The target is a bacterial cyclase.

Target sequence: MPVMMVKHKVADFKQWKEVFDSMNETRRGYGWTAHEVYQDAGDPNTVTIVNHMKDIQRAKEYGTSDVLRSGMAKAGVVSAPEILFLNDAEFKEY

Starting antibody Fv: VH: EVQLVESGGGLVQPGGSLRLSCAASGFTFSYYDMSWVRQAPGKGLEWVANIDLWGEKTYYLDSLKGRFTISRDNAKNSLYLQMNSLRAEDTAVYYCARDPFPFGSSFDPWGQGTLVTVSS VL: DIQMTQSPSSLSASVGDRVTITCRASQGDKYLFAWYQQKPGKAPKLLLYAASRLQSGVPSRFSGSGSGTDFTLTISSLQPEDFATYYCQQHGNGRFTFGQGTKVEIK

All structures and effects below come from computer prediction, not measurement, and real binding may differ.

The first design is HC S105H/LC G94T (HC is the heavy chain and LC the light, each numbered sequentially). HC Ser105 hydrogen-bonds to target Arg69, and LC Gly94 grazes target Asp66. For binding to the target, the pair is predicted to be strongly detrimental. No reliable bound structure emerges. Both swaps enlarge small residues, so crowding is a plausible cause.

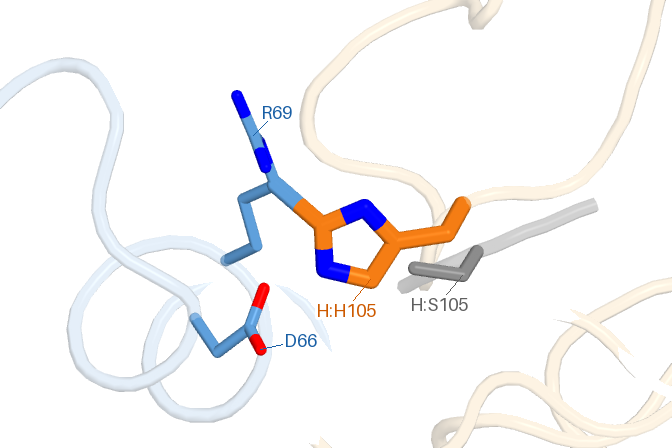
HC S105H near target Asp66 and Arg69, with the old side chain gray, the new one orange and target residues blue. Only one of the repeated predictions is pictured each time, with dashes for its possible hydrogen bonds; only those that persist from model to model count as bonds in the text.

Next comes HC F103A/LC L32N. HC Phe103 rests on target Val78 and Ser79, and LC Leu32 on target Arg69 and Ser70. Introducing these swaps sharply decreases predicted affinity, and the antibody's placement becomes uncertain. Both remove nonpolar surface, which may undermine the packing.

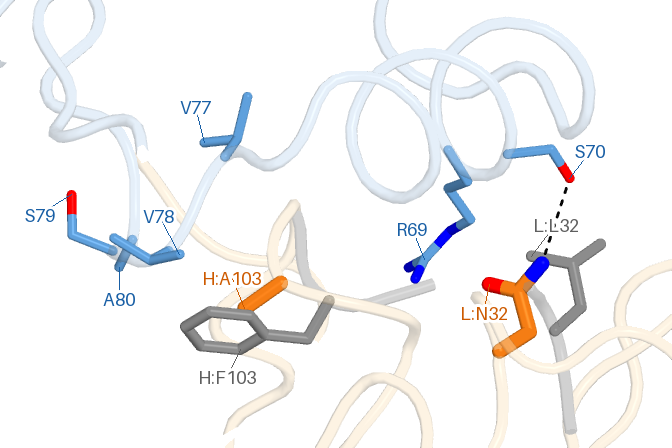
LC L32N and HC F103A with target Arg69, Ser70 and Val77 through Ala80.

In LC Y31K/R53K/G94A, Tyr31 starts out against target Ser70, Ala73 and Lys74, Arg53 hydrogen-bonds to the backbone of target Ala73, and Gly94 skims target Asp66. The variant's affinity probably sinks far below the running best, still the starting antibody. Its binding mode is unresolved, but trading a ring for a positive charge near target Lys74 could be costly.

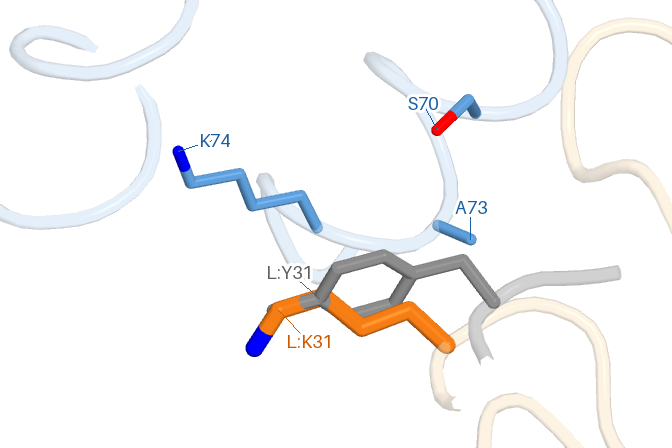
LC Y31K beside target Ser70, Ala73 and Lys74.

HC W54N/F101L changes two aromatics. Trp54 covers target Lys60, Thr64 and Phe85, while Phe101 lies against target Arg69, Met72 and Pro81. For binding, the combination is expected to be very harmful. With no dependable complex to inspect, we can only suspect that smaller side chains cover these patches poorly.

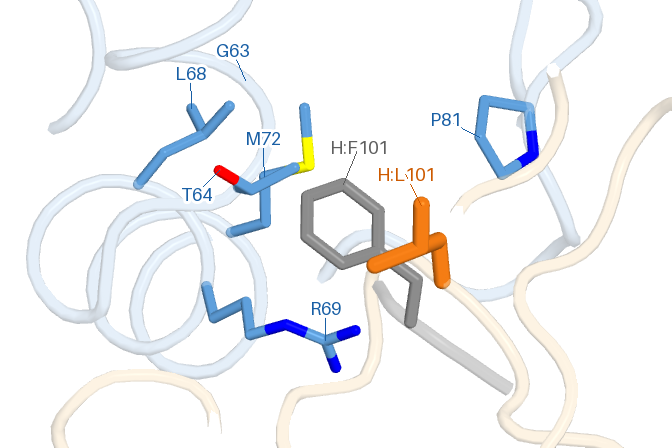
HC F101L among target Gly63, Thr64, Leu68, Arg69, Met72 and Pro81.

Consider HC Y32R/P102K with LC Y31M. HC Tyr32 touches target Ala80, HC Pro102 sits among target Met72, Val77 and Ser79 through Pro81, and LC Tyr31 lies on the helix bearing target Ala73. Introducing the three swaps greatly lowers computed affinity and leaves no trustworthy pose. Burying positive charge against a largely nonpolar patch may contribute.

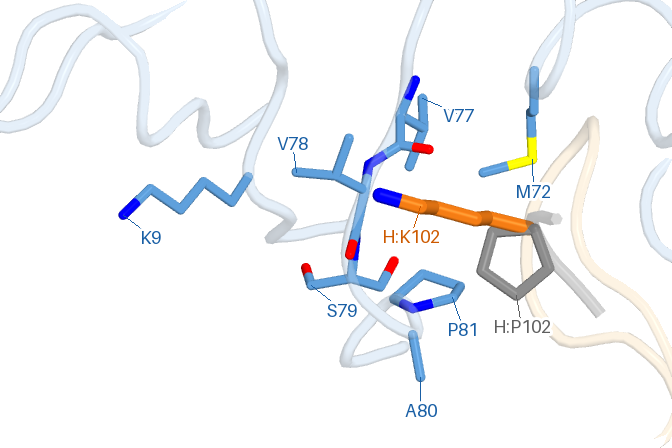
HC P102K, overlaid on the earlier design's pose, with target Met72 and Val77 through Pro81.

The next design is HC P102Y/LC N93S. It replaces the same proline, in the third HC binding loop, along with an asparagine whose backbone hydrogen-bonds to target Asp66. The variant's affinity probably rises far above the running best, and both swaps are carried forward. HC Tyr102 contacts target Met72 and Val77 through Ala80, adding Val78 and giving up Pro81, and forms a backbone-to-backbone hydrogen bond with target Ala73. LC Ser93 keeps the bond to Asp66. A broad ring seems to suit this patch, and unlike proline, tyrosine has a backbone NH to donate. Still, neither swap is tested alone.

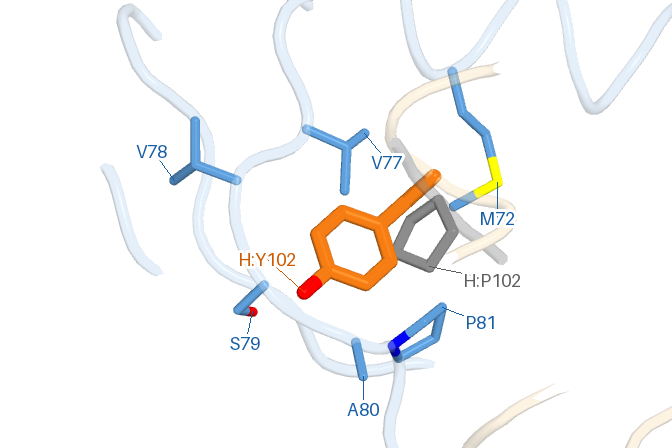
HC P102Y against target Met72 and Val77 through Pro81.

On this new background comes HC Y31F/W54L. Tyr31 touches target Ala80 and Glu82, and Trp54 now spans target Lys60, Ile83 and Phe85. For binding, these swaps are predicted to be detrimental. HC Phe31 keeps both contacts, but HC Leu54 reaches only Phe85. Target Thr64 loses HC Asp52 and gains HC Lys57. Leucine is probably too small to bridge the target's helix and strand as tryptophan does.

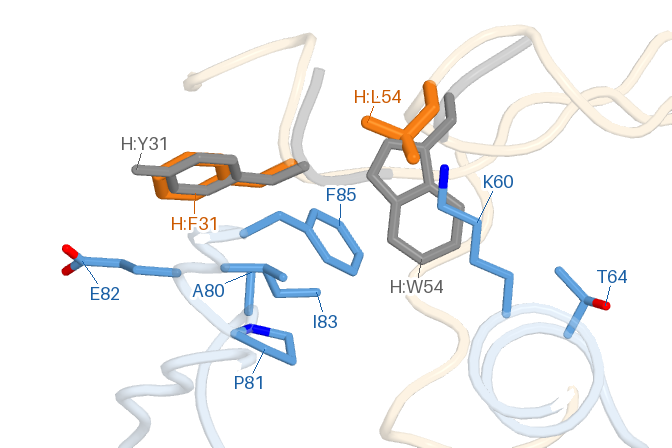
HC Y31F/W54L with target Lys60, Thr64, Ala80 through Ile83, and Phe85.

HC L53N/Y59S alters two peripheral residues: Leu53 brushes target Ile83, and Tyr59 brushes target Thr64. Introducing them cuts modelled affinity steeply. Neither replacement holds a lasting contact, and HC Glu56 stops packing against target Lys60. Such small losses hardly explain the drop; perhaps the original residues support their loop's shape.

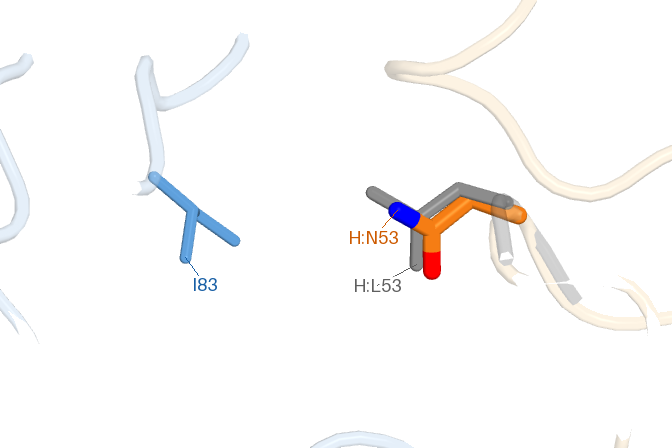
HC L53N near target Ile83.

Now take HC F101Y/Y102W. In the running best, Phe101 nestles among target Thr64, Leu68, Arg69 and Met72, while Tyr102 covers target Met72 and the loop after it. The variant's affinity probably falls well below the running best, and it cannot be placed with confidence. An added hydroxyl or a larger ring system may not fit, so being aromatic appears insufficient.

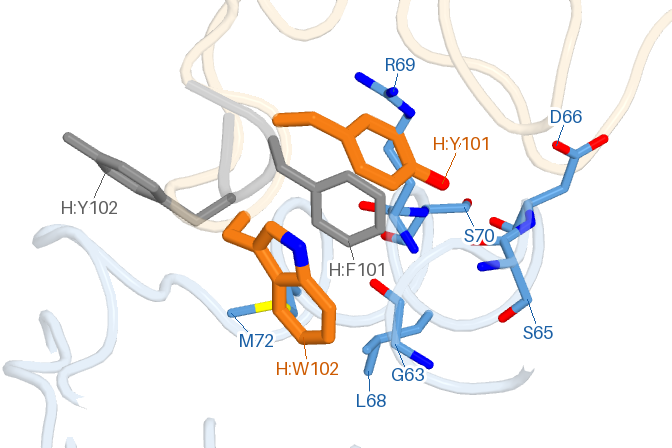
HC Y102W/F101Y, overlaid on the earlier design's pose, near target Gly63, Ser65, Asp66 and Leu68 through Ser70, plus Met72.

LC D29E/R53S changes two hydrogen-bonding residues: Asp29 bonds to target Ser70, and Arg53 to the backbone of target Ala73. For binding, the computed effect is severely detrimental. The resulting arrangement is uncertain. Serine likely cannot match arginine's reach, and glutamate's extra carbon may misplace its carboxylate.

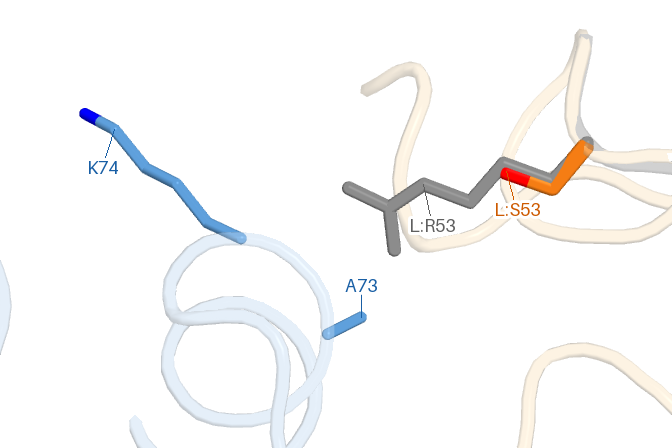
LC R53S, overlaid on the earlier design's pose, with target Ala73 and Lys74.

In HC D33N/W54N/E56K, the outgoing Asp33 and Glu56 form salt bridges with target Arg69 and Lys60 respectively, and Trp54 covers target Lys60, Ile83 and Phe85. Introducing these swaps markedly reduces predicted affinity. HC Asn33 only grazes Arg69, HC Asn54 finds no steady partner, and HC Asp52 leaves target Thr64. HC Lys56 puts a positive charge beside Lys60. Repulsion and lost packing probably compound each other.

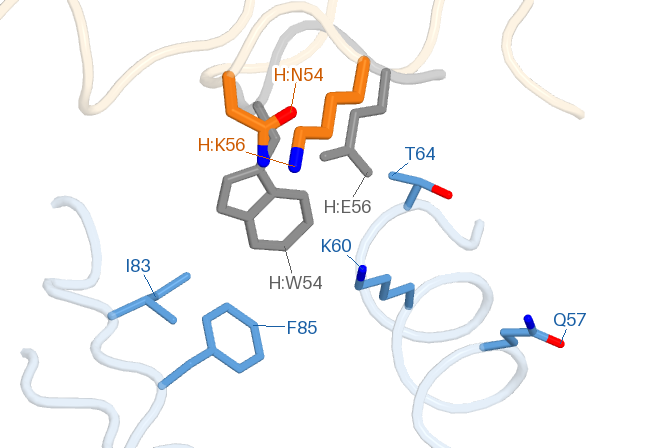
HC W54N/E56K with target Gln57, Lys60, Thr64, Ile83 and Phe85.

HC D33H/P100V/S105G also replaces the aspartate paired with target Arg69, along with Pro100 and Ser105, neither of which consistently touches the target in the running best. The variant's affinity probably climbs above the running best, and all three swaps are kept. HC His33 gives up the salt bridge and leans on target Thr64, which also gains packing from HC Trp54 and a hydrogen bond from HC Lys57. LC Arg53 adds a bond to the backbone of target Lys74. HC Val100 makes no steady contact, HC Gly105 skims Arg69, and HC Gly104 loses its backbone bond to Arg69. The closer fit around Thr64 may outweigh the losses, though no single swap can take the credit.

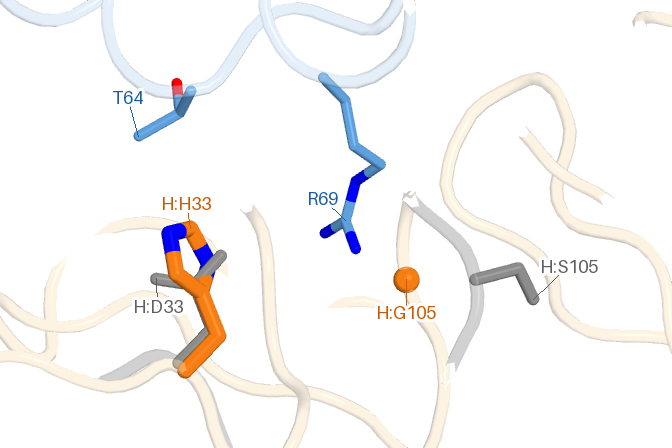
HC D33H/S105G with target Thr64 and Arg69.

Building on that design, HC N50D/Y102L replaces Asn50, at the fringe of target Arg69, and Tyr102, which covers target Met72 and Val77 through Ala80. For binding, the pair is expected to be highly unfavorable. HC Asp50 still only brushes Arg69, forming no salt bridge. HC Leu102 holds the loop but loses Met72, suggesting that it lacks tyrosine's span.

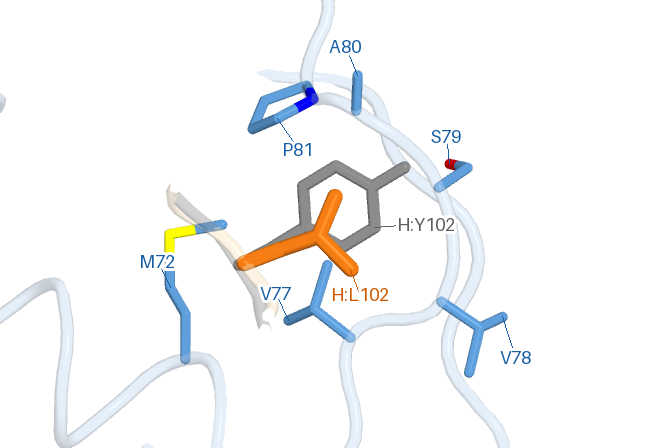
HC Y102L with target Met72 and Val77 through Pro81.

Next is HC W54Y/G104R with LC D29S. HC Trp54 contacts target Lys60, Thr64, Ile83 and Phe85, HC Gly104 lightly touches target Arg69 and Ala73, and LC Asp29 bonds to target Ser70. Introducing the swaps greatly decreases predicted affinity, and no convincing complex forms. A bulky cation near Arg69 is one suspect, though the other two swaps could also weaken contacts.

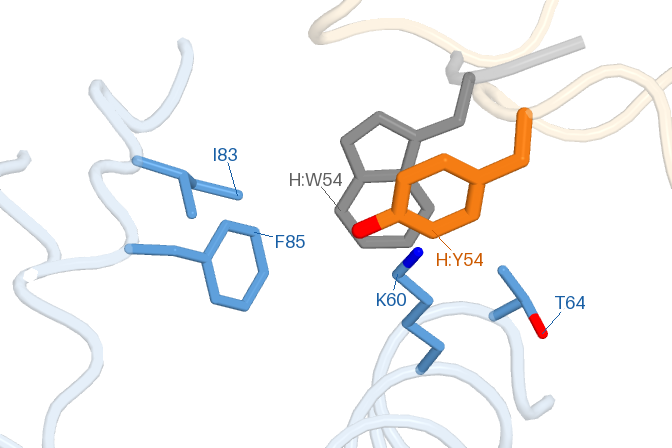
HC W54Y with target Lys60, Thr64, Ile83 and Phe85.

HC W54Q/F103L replaces that same tryptophan and Phe103, which now just grazes target Ala73 and Val77. The variant's affinity probably drops far below the running best. HC Leu103 keeps those light contacts, but HC Gln54 has no stable partner. HC His33 leaves target Thr64, HC Lys57 goes from hydrogen bonding to merely packing there, and LC Arg53 loses its bond to target Lys74. A new bond from LC His91 to target Arg69 apparently cannot compensate. The tryptophan may help seat its neighbors too.

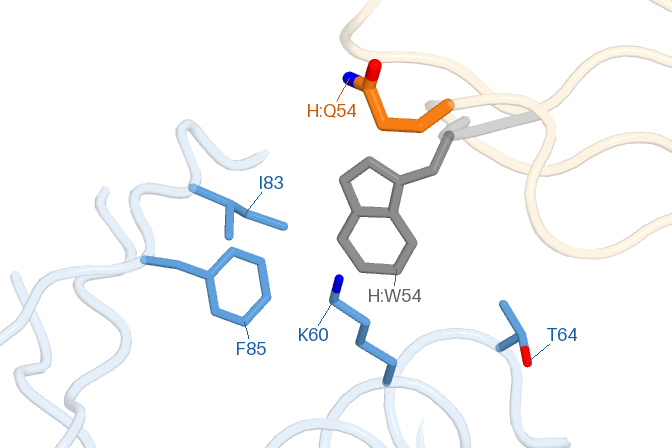
HC W54Q with target Lys60, Thr64, Ile83 and Phe85.

The best design overall carries HC D33H/P100V/P102Y/S105G and LC N93S. It is predicted to bind far better than the starting antibody, with a confidently modelled interface.

Final sequence: VH: EVQLVESGGGLVQPGGSLRLSCAASGFTFSYYHMSWVRQAPGKGLEWVANIDLWGEKTYYLDSLKGRFTISRDNAKNSLYLQMNSLRAEDTAVYYCARDVFYFGGSFDPWGQGTLVTVSS VL: DIQMTQSPSSLSASVGDRVTITCRASQGDKYLFAWYQQKPGKAPKLLLYAASRLQSGVPSRFSGSGSGTDFTLTISSLQPEDFATYYCQQHGSGRFTFGQGTKVEIK

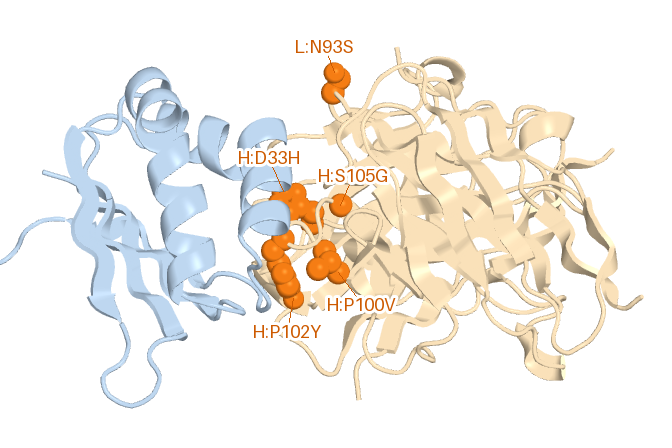
The final complex, with the target pale blue, the binder pale orange and side chains that differ from the start as orange spheres.

For this target, the predictions favor well-fitted aromatics at three HC positions: tryptophan at 54 across target Lys60, Thr64, Ile83 and Phe85, phenylalanine at 101 against target Leu68, Arg69 and Met72, and tyrosine at 102 between Met72 and the following loop. LC Tyr31 and Leu32 add packing along the helix around target Ser70.

Around this core, the favored design pairs HC Glu56 with target Lys60 and HC Asp99 with target Arg69, while the HC Asp33 salt bridge appears dispensable. Hydrogen bonds link HC Lys57 to target Thr64, LC Asp29 to target Ser70, LC Arg53 to the backbone of target Ala73 and Lys74, and the backbone of LC residue 93 to target Asp66.

The predictions disfavor shrinking HC Trp54, placing positive charge near target Lys60, Arg69 or Lys74, and adding bulk at HC 104, HC 105 or LC 94. Because every design changes several residues together, these preferences remain inferences.